# Side-chain edits in a minibinder against a fungal Greek key protein

The target was a beta/gamma crystallin 'Greek key' domain-containing protein from Physalacriaceae.

Target sequence: MYFSTKSVAAFILSTLAFAYAAPAGVYFCVDPSFQGSCAYVTAEAGTCISFAAGDSWNKAISSILPDVSTVCTFYSAVNCTGTTFQVTKEYATLVGTGFNEQASSFACS

Starting minibinder sequence: QEEEEKIFIIEVEIEGEDYAFLTFDERLAFRLARELKERGYQFIFLRYPKNSKPKSKRFRRVIRRARRRSEARGGLYIRPKKDLEQ

Predicted structure:
């Protein structure tokens, strides 16, 4: 069943009216300079987000931008394990950091 | 001359159910994401250029259907998130 965009947007906004402090988010892309496929993910602080081995996001991230005052740790293995790369600011490229296209999971706070 | 077409997907839980909101309209996608963020909701915003790796056969079929329907070409096309995960 399909809905018009205006009806759905109004419904979503009305049901979401109790918002309080926004959860922290991070924006990332598969190519440097925020090109290619991109995602912006929000989650409760400390939540580990993992990419399965067959997921197109696994071992693919080349640029990262966390929200203001948000710190994200990216991990070389799933379930926030393995080697780490901490991101506290924009990285238009991860080339030269040792973590280009290495992330299999991350968590932000 | 032909601009690379992108698809935007916003995944969000509403009243215990997971939904995927699909659109080819960049302004609509960013507007929806901004409203969700301003209201403090957790969501996933995805942008895929048409040449990105496909996620699954079902995902490709849903995208083709959305592209061909009039309400999807600049409108919002809504599916249960599980329709994208096969």
């Amino acid at each position: 069943m399909y809905f018009s965009t205006k009806s759905v947007a109004a419904f979503i906004l009305s049901t979401l009216a109790f918002a309080y402090a926004a959860p922290a988010g991070v924006y990332f892309c598969v190519d440097p300079s925020f090109q290619g496929s991109c995602a912006y993910v929000t989650a409760e602080a400390g939540t580990c987000i993992s990419f399965a081995a067959g997921d197109s996001w696994n071992k693919a991230i080349s640029s990262i931008l966390p929200d203001v005052s948000t710190v994200c740790t990216f991990y070389s293995a799933v379930n926030c394990t393995g080697t780490t790369f901490q991101v506290t600011k924009e990285y238009a490229t991860l080339v030269g950091t040792g973590f280009n296209e290495q992330a299999s999971s991350f968590a932000c706070s | 001359q032909e601009e690379e077409e992108k698809i935007f997907i916003i995944e969000v839980e509403i009243e215990g159910e997971d939904y995927a909101f699909l659109t080819f309209d960049e302004r609509l996608a960013f507007r929806l994401a901004r409203e969700l963020k301003e209201r403090g909701y957790q969501f996933i915003f995805l942008r895929y250029p048409k040449n990105s790796k496909p996620k699954s056969k079902r995902f490709r079929r849903v995208i083709r259907r959305a592209r061909r329907r009039s309400e999807a070409r600049g409108g919002l096309y809504i599916r249960p998130k599980k329709d994208l995960e096969q």

Every statement about binding is a prediction drawn from a modelled interface, with structures and outcomes alike computed rather than measured.

## The third strand and the surrounding scaffold

The first step combined the binder edits F45L and P54L. F45, in the third strand, lay against target Y40 and shared a backbone hydrogen bond with it, while loop residue P54 had no lasting contact. Predicted binding was essentially unchanged, and the starting design remained the parent sequence. L45 kept the backbone bond, which needs no particular side chain, but lost the packing. The pose shifted, and binder F21 and K37 also lost packing contacts.

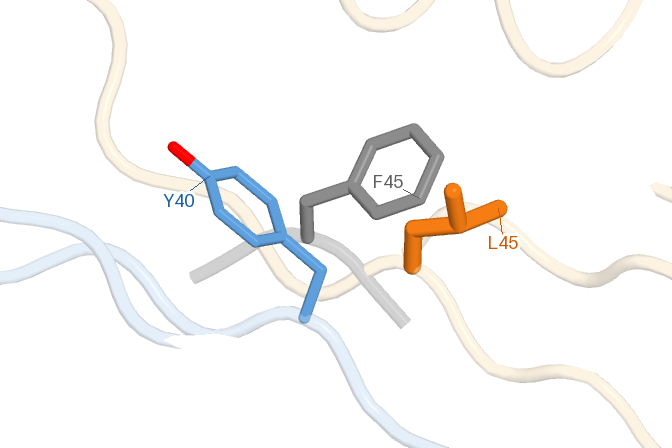
F45L is shown beside target Y40, with the old side chain in gray, the new one in orange and the target in blue. These views use one predicted model apiece and draw its polar contacts as dashes; only those that persist from model to model count as bonds in the text.

The next step made I14V, Y48N and I78L, in the first, third and fourth strands. I14 had touched target I12, I78 had touched target F3 and V8, and Y48 had rested on target S37 and W57, hydrogen bonding to the latter. The calculation disfavored the variant, which was dropped. It could not be placed reliably on the target, so loss of the aromatic ring at 48 was only a possible cause.

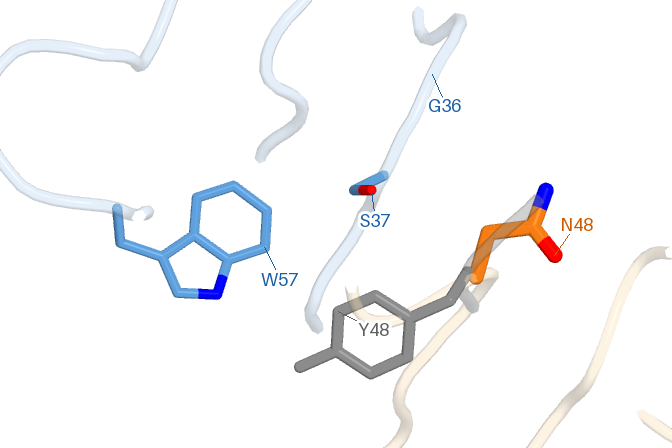
Y48N is shown with target G36, S37 and W57.

F30L, in the first helix, and K81R, in a loop, changed two residues with no persistent target contact. The predicted effect was positive, and both entered the parent sequence. Neither new side chain engaged the target, but binder L46 gained packing against target W57, while binder Y41 lost a hydrogen bond to the target L16 backbone. Any benefit was presumably indirect.

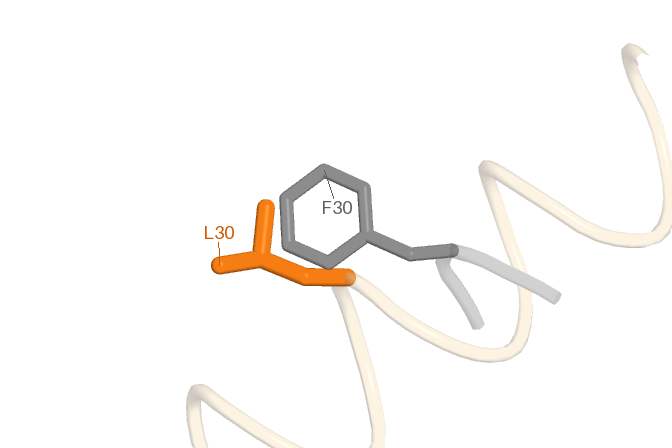
F30L is shown with no target residue close enough to draw.

I14V was then combined with L46V and the loop edit R73M. Of the old residues, only L46 in the third strand now made steady contact, with target A39 and W57. The variant was a poorer predicted binder and was set aside. V46 only grazed target C38, A39 and W57, V14 brushed target L16, and M73 lay against target Y2. Valine may have been too short at 46, although no edit was isolated.

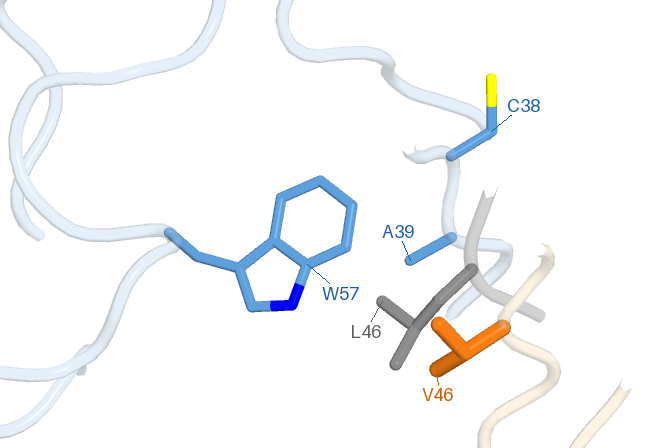
L46V is shown with target C38, A39 and W57.

F45L and P54L returned, accompanied by R79I in the fourth strand. F45 still lay against target Y40, whereas P54 and R79 had no regular partners. This combination was expected to enhance affinity and was carried forward. L45 again kept only the backbone bond, binder K37 lost its packing against target Y40, and L54 now reached target S56. I79 made no steady contact. Since both R79I and the parent sequence differed from the first step, the gain could not be assigned to one edit.

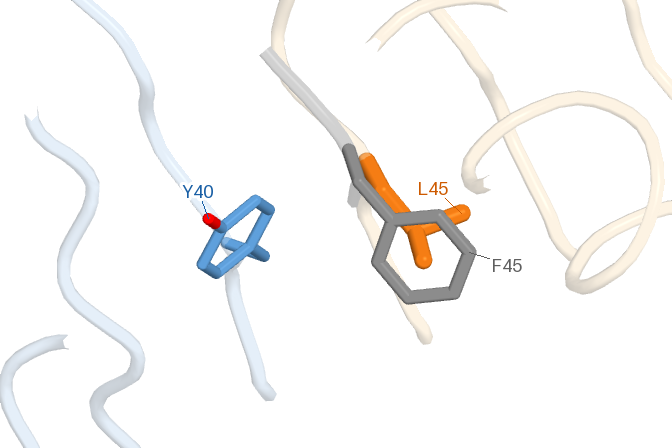
F45L is shown next to target Y40.

The following step introduced R47D and P49Q in the third strand and S52L in the loop beyond it. R47 had hydrogen bonded to the backbone of target F34 and G36 and paired with target C38. P49 had rested on target G36 and S37, and S52 had hydrogen bonded to that same serine. The predicted effect was strongly negative, and the edits were discarded. No dependable pose emerged, but removing several neighboring interactions at once was a plausible cause.

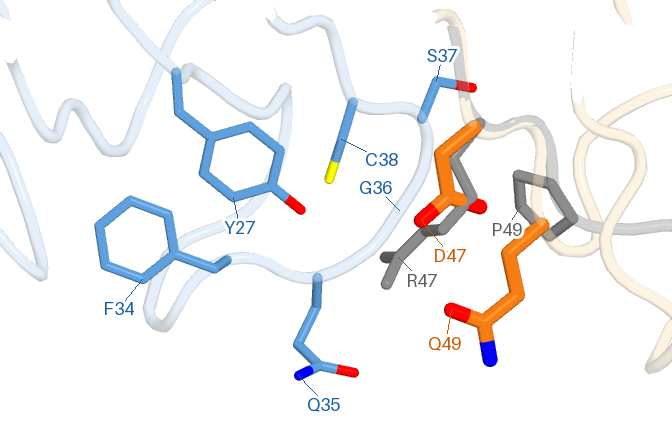
R47D and P49Q are shown with target Y27, F34, Q35, G36, S37 and C38, the variant laid onto the earlier design's pose.

## Loops at the margin of the interface

L76F altered a loop residue that by then had no sustained target contact. The edit was predicted to be helpful and was retained. The pose shifted, but the larger aromatic side chain found no steady partner either, so the contacts did not explain the gain.

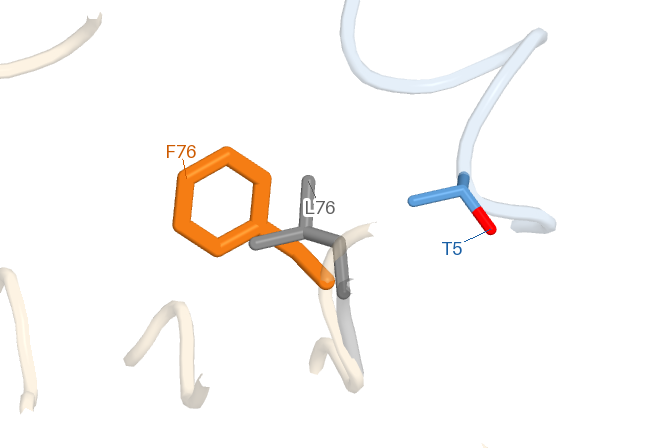
L76F is shown near target T5, with the old binder laid onto the new pose.

Nearby, R73Y replaced a charged loop residue that likewise lacked a target partner. It was expected to reduce affinity, and arginine stayed. Y73 formed no lasting contact, leaving the reason unclear.

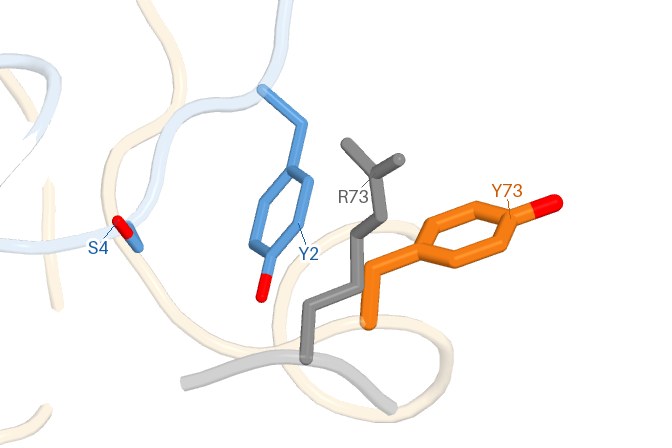
R73Y is shown with target Y2 and S4.

Three loop edits followed: E15D, D25S and K55L. E15 and D25 had no steady contacts, and K55 only skimmed target S56. The calculation favored the set, which joined the parent sequence. None of the new residues held a contact, but in the shifted pose binder Y48 regained its packing and hydrogen bond with target W57, and the backbone of binder Y41 bonded to target T42. Together the edits may have seated the third strand better.

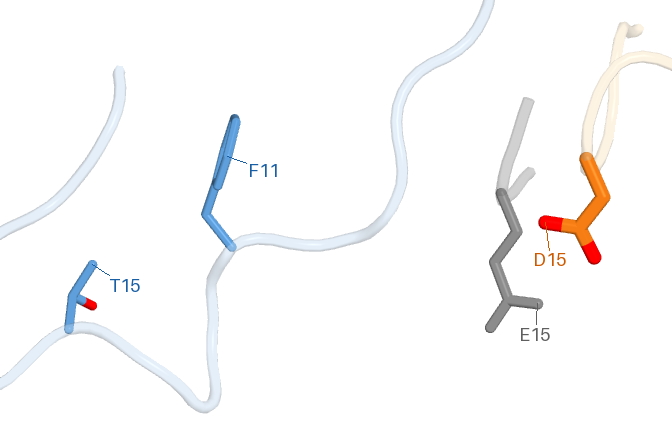
E15D is shown with target F11 and T15.

## The region around target S37 and W57, and outlying sites

R47V and L54G came next. R47 had been bonded to the backbone of target F34, G36 and C38, and L54 now nestled against target V30, S56 and W57. The pair was predicted to be harmful and was not kept. V47 preserved only the backbone pairing with target C38, and the new glycine scarcely reached target S56. As the pose moved, binder Y41 and Y48 each lost a hydrogen bond. Valine cannot donate side-chain hydrogen bonds and glycine offers little packing surface, so either edit could have contributed.

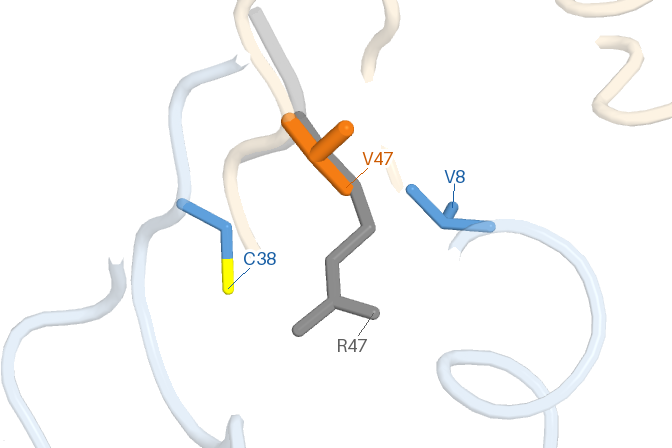
R47V is shown with target V8 and C38, the old binder laid onto the new pose.

R58N changed a second-helix residue that did not engage the target. It was predicted to be harmless but offered no gain, and the parent sequence stood. N58 was equally uninvolved, suggesting that this charge mattered little.

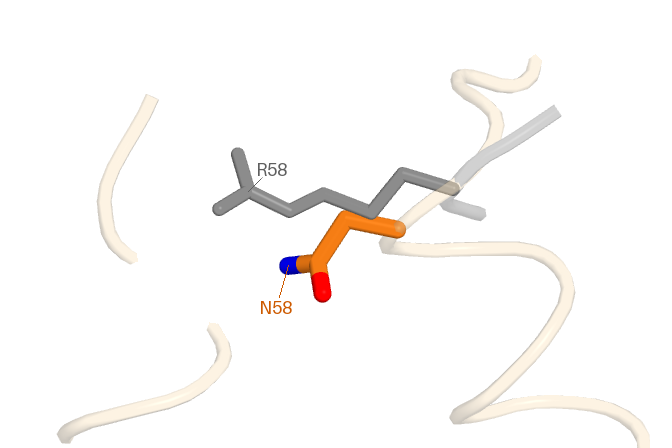
R58N is shown without target residues, none being near enough to draw.

Another step joined K37D, L46I and L54M. K37, in the first helix, had formed a hydrogen bond with target Y40 and a salt bridge with target D67. L46 had touched target A39 and W57, and L54 target V30, S56 and W57. The calculation was indifferent to the variant, which was not adopted. In a shifted pose, D37 lost both interactions and I46 made only glancing contact, while M54 kept all three partners. Methionine appeared to be a workable hydrophobic substitute, and the salt bridge seemed dispensable in this combination.

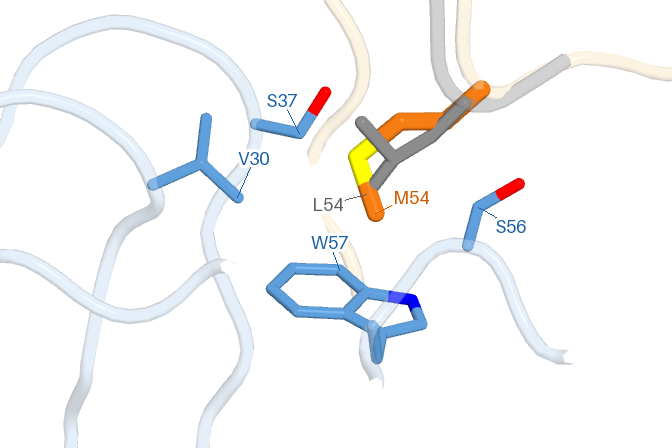
L54M is shown with target V30, S37, S56 and W57.

E13L, in the first strand, was paired with P49S. E13 had no stable contact, whereas P49 sat against target G36 and S37. The result was a poorer predicted binder, and neither edit was kept. L13 found no partner and S49 only brushed target S37, although binder Q42 and L54 gained contacts with target E44 and S37, respectively. Loss of the proline ring's close fit was a plausible cause, but was not tested alone.

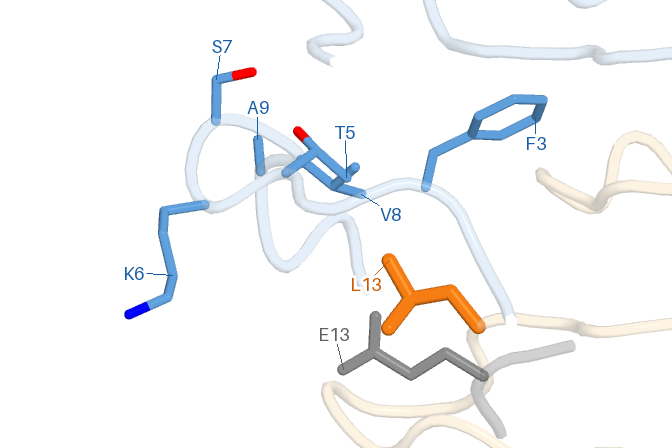
E13L is shown with target F3, T5, K6, S7, V8 and A9.

## The helices, the paired strand and the binder's tail

K37W, I44M and S52Y were made together. K37 had engaged target Y40 and D67, third-strand I44 had lain against target F3 and V41, and S52 had hydrogen bonded to target S37. The calculation strongly disfavored this variant, and it was dropped. W37 made only marginal contact, M44 kept target V41 alone, and Y52 had no steady partner. The pose shifted, separating binder Y48 from target W57 and binder L54 from target V30. The bulkier residues may have unseated this part of the interface.

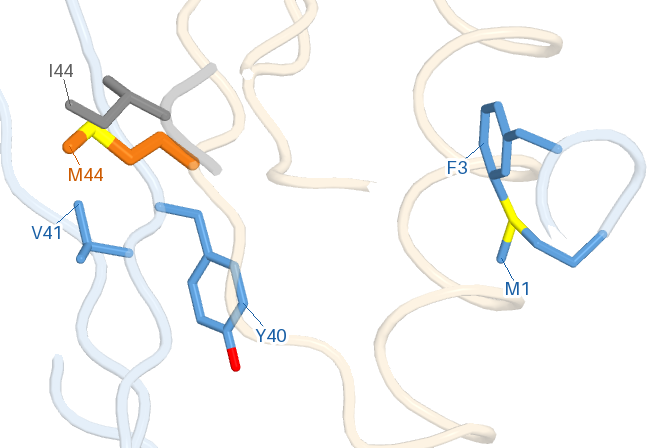
I44M is shown with target M1, F3, Y40 and V41.

L84F altered a residue in the binder's C-terminal tail that had no consistent contact. The predicted effect was neutral, and leucine remained. The F84 backbone formed a hydrogen bond to target Y2, which apparently added little.

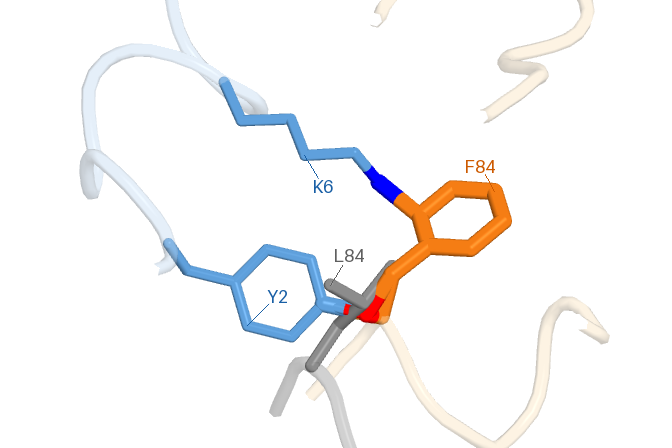
L84F is shown with target Y2 and K6.

Y48F removed only the hydroxyl from a tyrosine that rested on target S37 and W57 and hydrogen bonded to the latter. The edit was expected to reduce affinity and was rejected. F48 kept both packing partners but lost the bond. The pose also moved, parting binder L46 from target W57 and costing binder Y41 and Q42 contacts with target T42 and E44. This isolated edit suggested that the hydroxyl helped hold the strand in position, as the ring alone could not.

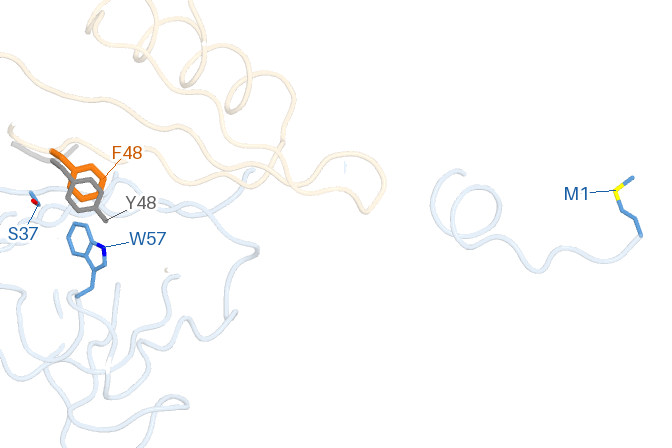
Y48F is shown with target M1, S37 and W57.

K37Y and S52E replaced the lysine that met target Y40 and D67 and the serine bonded to target S37. Their predicted effect was negative, so the parent sequence was unchanged. Y37 lay against target A22 instead, E52 kept the hydrogen bond and added packing, and binder Y41 lost its backbone bond to target T42. The missing salt bridge was an incomplete explanation, because the variant containing K37D had tolerated that loss. Extra bulk at either position may have mattered.

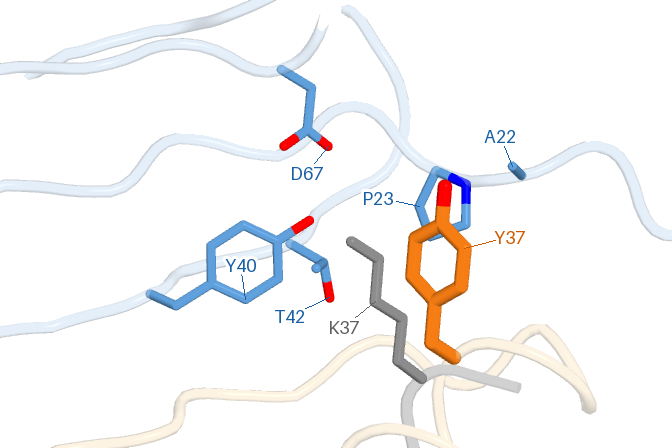
K37Y is shown with target A22, P23, Y40, T42 and D67.

F59K put a charged residue in place of a second-helix phenylalanine with no steady target contact. The variant was a better predicted binder and became the parent sequence. K59 did not engage the target either, but the pose shifted and binder L54 gained packing against target S37, suggesting an indirect benefit.

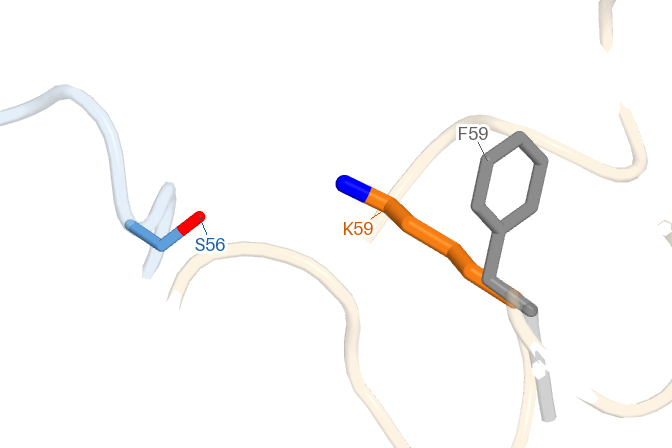
F59K is shown near target S56.

## The interface as a whole

The best design carried E15D, D25S, F30L, F45L, P54L, K55L, F59K, L76F, R79I and K81R. It was a far better predicted binder than the starting design, and its interface was modelled with confidence.

Final sequence: QEEEEKIFIIEVEIDGEDYAFLTFSERLALRLARELKERGYQFILLRYPKNSKLLSKRKRRVIRRARRRSEARGGFYIIPRKDLEQ

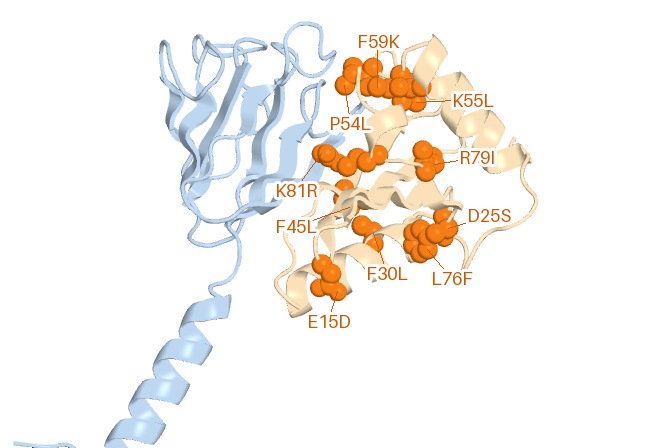
The whole final complex is shown with the target in pale blue, the binder in pale orange and the side chains that differ from the start as orange spheres.

The predictions favored a binder that paired its backbone with the target's strand, with binder F43, L45 and R47 bonding to target T42, Y40 and C38. Hydrophobic I44 and L46 covered target V41 and A39, and binder Q42 lay against target P23, A43 and E44. The clearest side-chain preference was tyrosine at 48, offering both a ring and a hydroxyl to target W57. Combined edits gave less direct support for arginine at 47 to reach the target backbone, proline at 49 against target G36 and S37, a small polar residue at 52, and leucine or methionine at 54 against target V30, S56 and W57. Binder K37 supplied a salt bridge to target D67, though it did not appear essential.

The calculation disfavored variants that stripped the hydroxyl from 48, replaced R47 or P49, shrank 46 or 54, or placed an aromatic residue at 37; it also disfavored tyrosine at 73. Most retained edits made no steady target contact, so the predictions favored preserving the side chains around target S37 and W57 while varying the scaffold that presented them.